User: The target is a streptococcal cyclophilin-like domain: MAEQTISKITIQIGREQFRVSLEDNQATRELVALLKEATVTVDVSDYDGFEKVGSLGSPLTSSDQKMATQNGDIVLYNSRQLVLFYGSNTWSYTKIGSVTDKEGWKQALERAGDSLTVSLIL
The starting antibody Fv is: VH: EVQLQQSGPELVKPGASVKVSCKASGYTYTNDYSYWVKQSHGKSLEWIGYIYIDSGYSSYNQKFKGKATLTVDKSSSTAFMHLNSLTSEDSAVYYCARREREGGEIKDYWGQGTSVTVSS VL: DIVLTQSPASLAVSLGQRATISCKASQSPYLIYRDLLNWYQQKPGQPPKLLIYAASDLQSAIPARFSGSGSGTDFTLNIHPVQEEDAATYYCQQSYGGKITFGGGTKLEIK

Computed backbone of the complex, before any changes:
Amino acid sequence: MAEQTISKITIQIGREQFRVSLEDNQATRELVALLKEATVTVDVSDYDGFEKVGSLGSPLTSSDQKMATQNGDIVLYNSRQLVLFYGSNTWSYTKIGSVTDKEGWKQALERAGDSLTVSLIL
Amino acid sequence: EVQLQQSGPELVKPGASVKVSCKASGYTYTNDYSYWVKQSHGKSLEWIGYIYIDSGYSSYNQKFKGKATLTVDKSSSTAFMHLNSLTSEDSAVYYCARREREGGEIKDYWGQGTSVTVSS
Amino acid sequence: DIVLTQSPASLAVSLGQRATISCKASQSPYLIYRDLLNWYQQKPGQPPKLLIYAASDLQSAIPARFSGSGSGTDFTLNIHPVQEEDAATYYCQQSYGGKITFGGGTKLEIK
């Protein structure tokens, strides 16, 4: 293996940018491949004050496991749904990664209200 | 254990304002939201709005825009509801509530209610 | 906003029998993996008490004689067997998209 694995991406919320440390799995490798071609935008809706959820344009290969999520976790549900946690849940997901600045992340998602568009960027 | 303590009953004249407080104790996080509910005597529950304790972001039921204003003091974990220009239609019991999810389970915490009576 | 219509407005049920309460939503409160529909019990002079969340999940402090079911726009609360302490008003509530609405309530009396 001669290429360095991309281990971080950026999620932009409004004017704020958040660094995400990626998990190493097939879904994240596929996500990085998409991001090498273009910024991915996702329209997300609030799930009862705990997470924002939105559909990716194309499915990713999932490896679902039961996990307890926390603020800053980013997961994949049902191969296509990007889930941005600022609360917690215990459910079956594929982990995409975690945000480094958890306090800023939580505040940005709270201020975003019911829905917003987020951008995923290399 | 989490407890929400609301301020005491209010008896006020039409046109006045009132500020109801809701203080959380036994709670180590300020990263939930507080929502407020009106219940007129013998009537159903009406959602007024919510406010995130951490950010101060609020959202309102359209019916209560201009009537209610929600604020928060994060350092004391206290949420406030201000009602202005009171009329007899505003006489009700007002509840504050907080919601969290722990281990996949929803948990609600409710204040005891604050009676507001508007009389001439 | 999603309007919740409960029926009946009131019912009287004999001790030990089944109470069935309906909640119809004007549009589905489903988001991704769960219906965002809850059931509450309220006794006079008390705040509401959560019974059921996500349409069918029993809150851990609540007896198993309470159950929720339904999907789409039609939801049901069942109480079986009904006990004396179950005399109360019951409300459905939804929180789809951060907008909270309640049903009109159903008063349960024990015959």
How does it sit?

Reply: Numbering runs sequentially along each chain; HC and LC mark the antibody's heavy and light chains, and unmarked residues are the target's. HC R99 and HC R101 pair with acidic D48 and E51, CDR-H2 lies against Y86 and E110, and CDR-L1 covers Y47, V53 and Y77. All structures and outcomes here are computed, not measured.

User: Does HC T30S/R99K improve binding?

Reply: Yes, predicted binding goes up, making this the current lead. HC S30 reaches F50 and hydrogen-bonds backbone to backbone with S88, where threonine had no steady contact. HC K99 keeps the D48 salt bridge but leaves F50. Either mutation could be responsible.

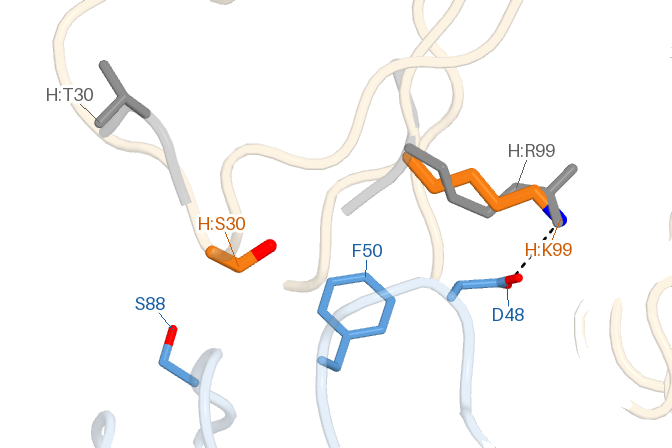
HC T30S/R99K near D48, F50 and S88, with old side chains gray, new ones orange and target residues blue. Only one of the repeated predictions is pictured each time, with dashes for its possible hydrogen bonds; the text counts only contacts that most of the models share.

User: Is HC K99I with LC R34Q a better binder than the current lead?

Reply: No, it's predicted to be far poorer. LC Q34 swaps packing on Y47 for a hydrogen bond, but uncharged HC I99 loses the D48 salt bridge, probably the costlier change.

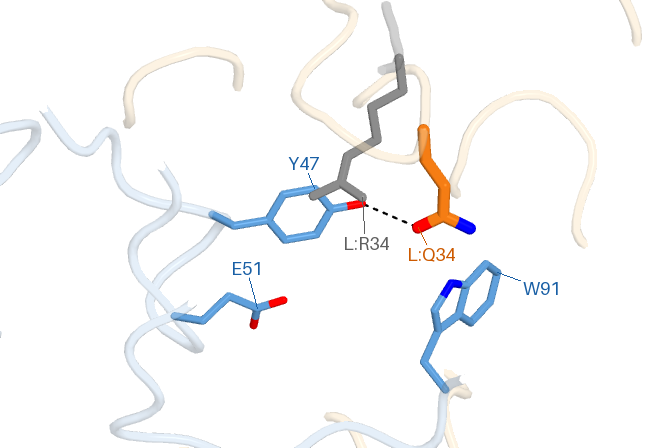
LC R34Q with Y47, E51 and W91.

User: Is HC Y33R with LC I32M bad news?

Reply: No, good news: modelled binding rises, and this becomes the current lead. HC R33 keeps tyrosine's packing on D48 and G49, adding a D46 salt bridge and a Y86 hydrogen bond. LC M32 still covers V53 and Q81. Positive charge plausibly suits this acidic stretch.

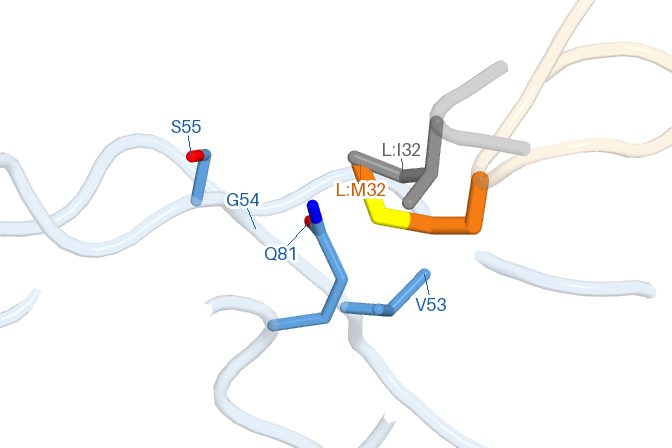
LC I32M with V53, G54 and Q81.

User: Does HC D32N with LC Y33H help?

Reply: Yes, predicted binding improves, so both carry forward. Neutral HC N32 gives up a K106 salt bridge but removes a negative charge beside E110. LC H33 retains packing on Y77, N78 and Q81 and adds a hydrogen bond to N78. Either could explain the gain.

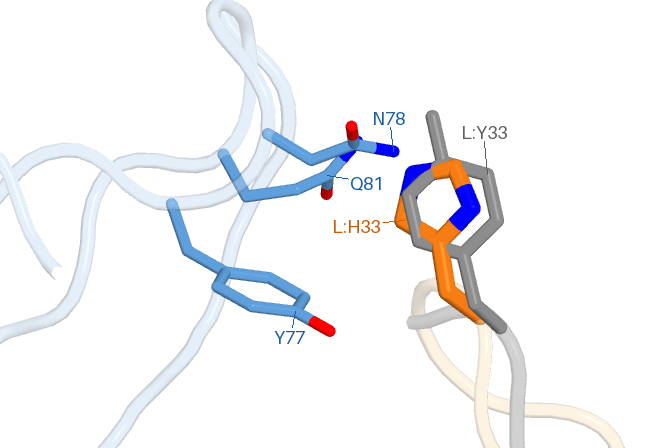
LC Y33H with Y77, N78 and Q81.

User: Does HC S34M/G104N beat the current lead?

Reply: No, they're on par in the predictions, so the lead stays. HC position 34 has no steady contact either way. HC N104 hydrogen-bonds to N89 and packs on W91, where glycine only grazed the target, yet brings no evident benefit.

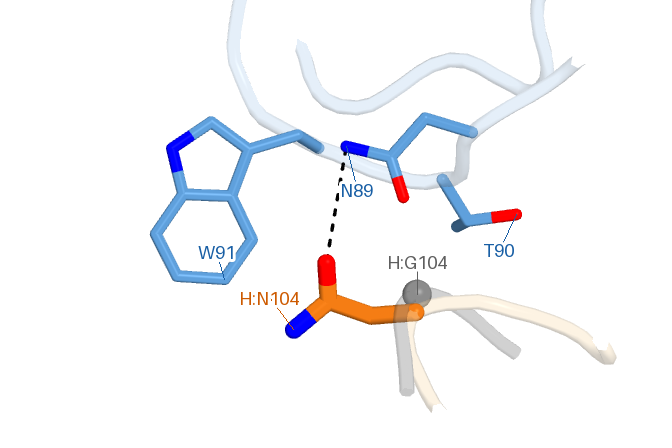
HC G104N with N89, T90 and W91.

User: Does HC Y52A with LC H33S hurt?

Reply: Yes, predicted binding suffers badly. HC A52 loses the Y86 hydrogen bond and the packing on Y86 and E110, while LC S33 only brushes Y77. Both small side chains probably leave gaps where rings sat.

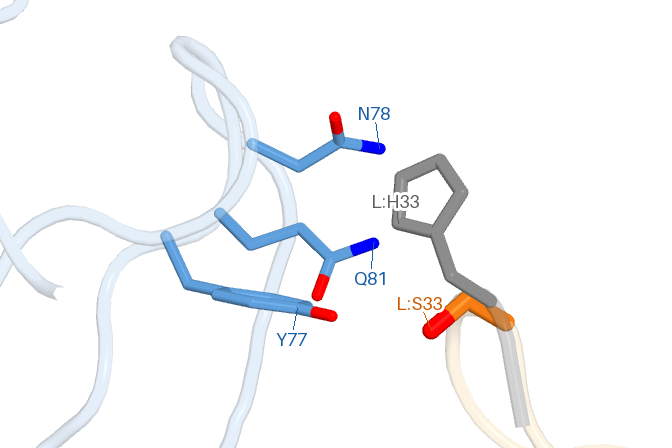
LC H33S with Y77, N78 and Q81.

User: Does LC R34S/K99Y strengthen binding?

Reply: No, modelled binding stays about the same, and the lead is unchanged. LC S34 gains a hydrogen bond to Y47, and LC Y99 loses lysine's faint contact with D114. Both original residues look peripheral.

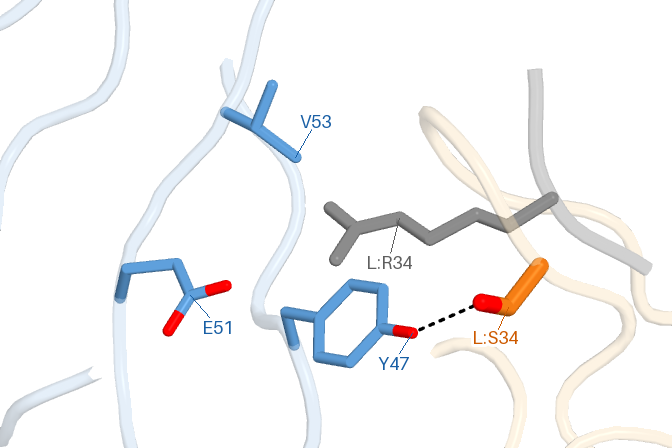
LC R34S with Y47, E51 and V53.

User: Is the HC R33F/R101L version better?

Reply: No, it's predicted to be far poorer, and it has no reliable pose, so its contacts are unknown. In the lead, these arginines pair with D46 and E51, and HC R101 also hydrogen-bonds to S88 and N89. Hydrophobic side chains can do neither, a likely cause.

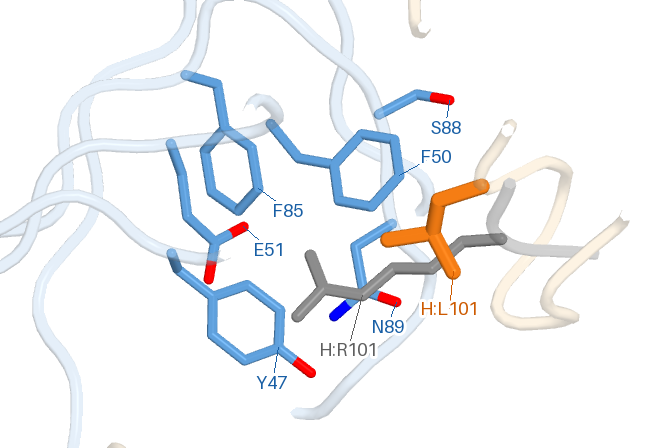
HC R101L with F50, E51, S88 and N89.

User: Is HC K99S/G103Q a setback?

Reply: Yes, expected binding drops. HC S99 loses the D48 salt bridge and most contact with F50, while HC Q103, like glycine, only skims T90. As with isoleucine, this suggests D48 favors a positive partner.

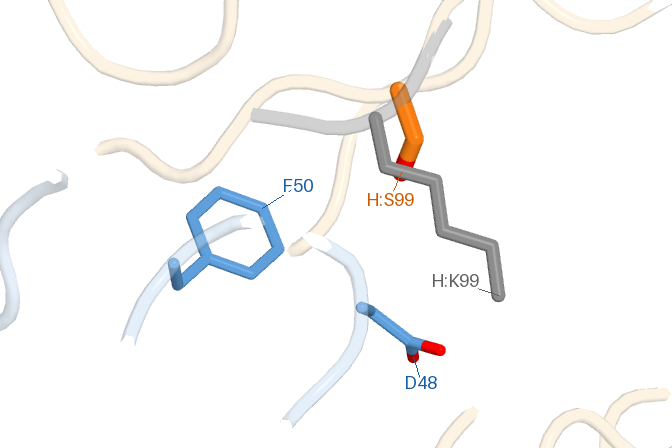
HC K99S with D48 and F50.

User: Does HC Y52R with LC R34Y improve things?

Reply: No, predicted binding is much worse. HC R52 gains a salt bridge to E110 but loses Y86 and sits near positive K106. LC Y34 loses only a marginal Y47 contact, so suspicion falls on the heavy-chain mutation.

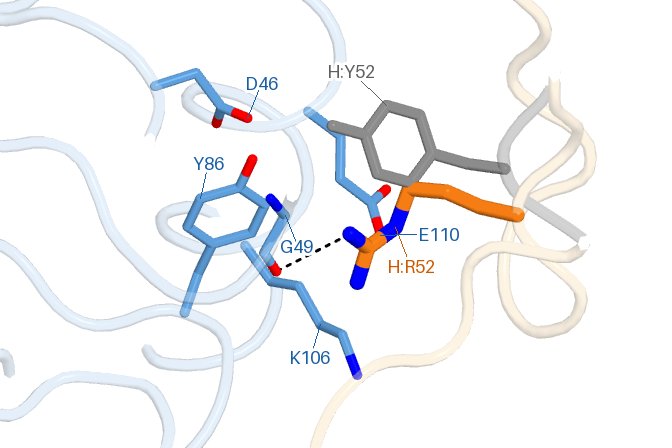
HC Y52R with Y86, K106 and E110.

User: Does HC Y35F with LC G98A outdo the current lead?

Reply: No, it's a poorer binder in the model. HC F35 loses tyrosine's light touch on D48, and LC A98 now packs on D46 and D114. The salt bridge from HC K99 to D48 also disappears, which may outweigh that packing.

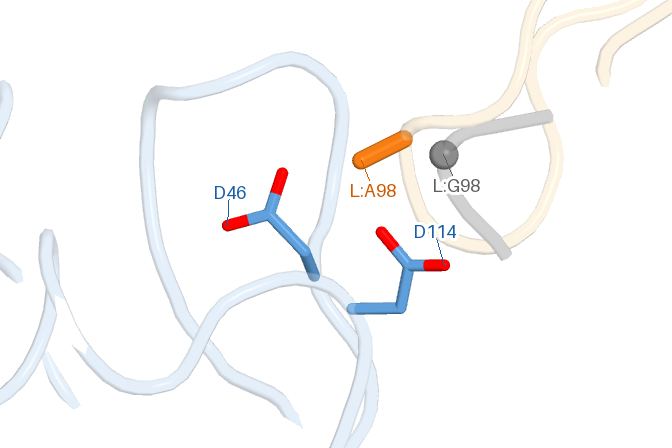
LC G98A with D46 and D114.

User: Is HC Y57F/G104A harmful?

Reply: Yes, predicted binding falls. HC F57 packs on E110 and R111 but lacks the hydroxyl to hydrogen-bond with R111, and HC A104 picks up W91. The missing bond may matter, though so could losing glycine's flexibility.

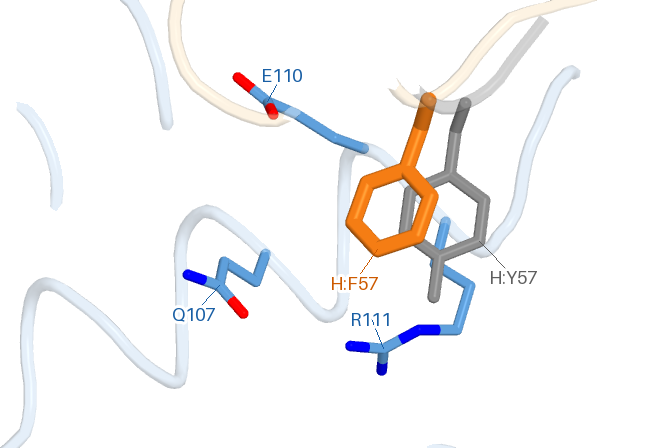
HC Y57F with E110 and R111.

User: Does HC N31S/Y52R raise affinity?

Reply: No, computed affinity falls sharply. HC S31 keeps F50 but loses G49 and the hydrogen bond to D48's backbone. HC R52 packs on Y86 this time and pairs with E110, but again lacks the Y86 hydrogen bond and lies near K106, both plausible costs.

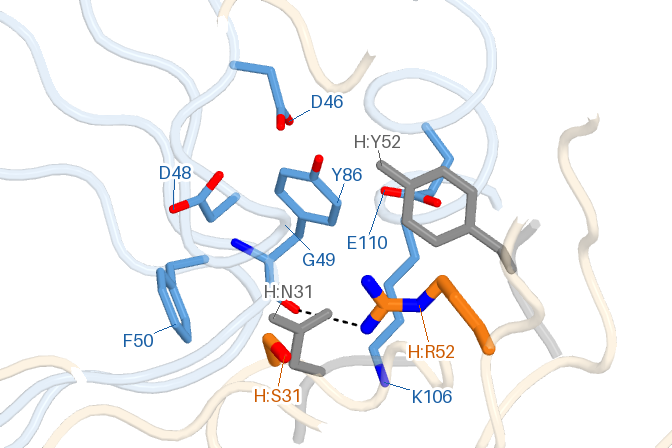
HC N31S/Y52R with D48, F50, Y86, K106 and E110.

User: Is HC Y35M/Y57M better than the current lead?

Reply: No, it's predicted to be far poorer. HC M35 no longer reaches D48, and HC M57 packs on R111 without the hydrogen bond. Losing both rings may add to the cost, but the contacts don't fully explain so large a drop.

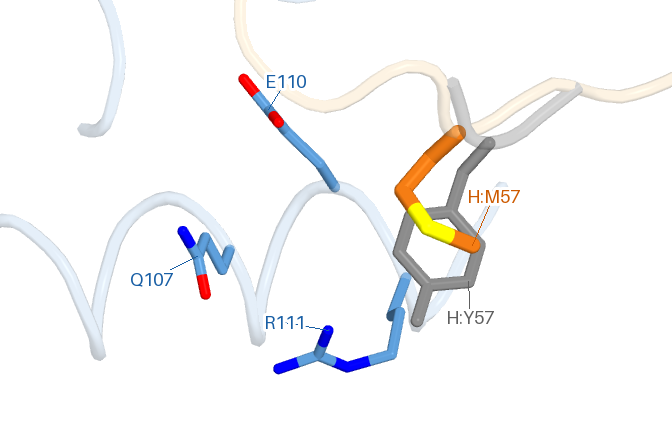
HC Y57M with E110 and R111.

User: Which design is best overall?

Reply: The lead from the fourth trial, carrying HC T30S/D32N/Y33R/R99K and LC I32M/Y33H. It is predicted to bind far better than the start, with a confidently modelled interface.
Its sequence is: VH: EVQLQQSGPELVKPGASVKVSCKASGYTYSNNRSYWVKQSHGKSLEWIGYIYIDSGYSSYNQKFKGKATLTVDKSSSTAFMHLNSLTSEDSAVYYCARKEREGGEIKDYWGQGTSVTVSS VL: DIVLTQSPASLAVSLGQRATISCKASQSPYLMHRDLLNWYQQKPGQPPKLLIYAASDLQSAIPARFSGSGSGTDFTLNIHPVQEEDAATYYCQQSYGGKITFGGGTKLEIK

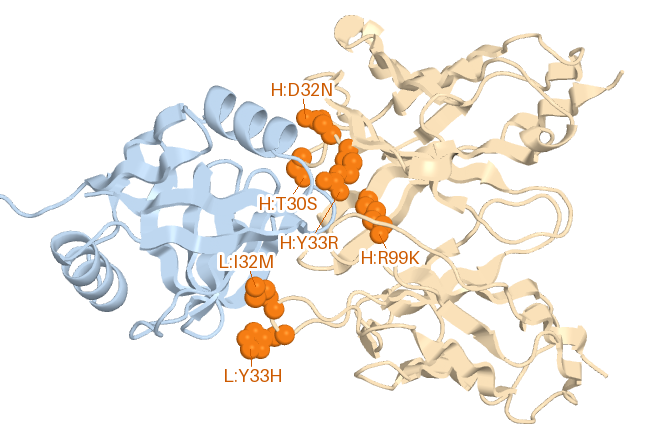
The whole final complex, with the target pale blue, the binder pale orange and side chains that differ from the start as orange spheres.

User: What does this target want from a binder?

Reply: Mutations came in pairs, so each position's role is inferred. The predictions favor long, positive side chains facing the acidic stretch: HC R33 for D46, HC K99 for D48 and HC R101 for E51. They favor tyrosines at HC 52 and HC 57, which both pack and hydrogen-bond, to Y86 and R111 respectively. Polar HC S30 and HC N31 suit S88 and the D48 backbone, while LC M32 covers V53 and LC H33 offers a polar ring to Y77 and N78.

They argue against neutralizing those positive residues, shrinking the rings, replacing HC Y35, or putting arginine at HC 52 near K106. Extra contacts from HC 104 or LC 34 bring no predicted gain in the pairs tried.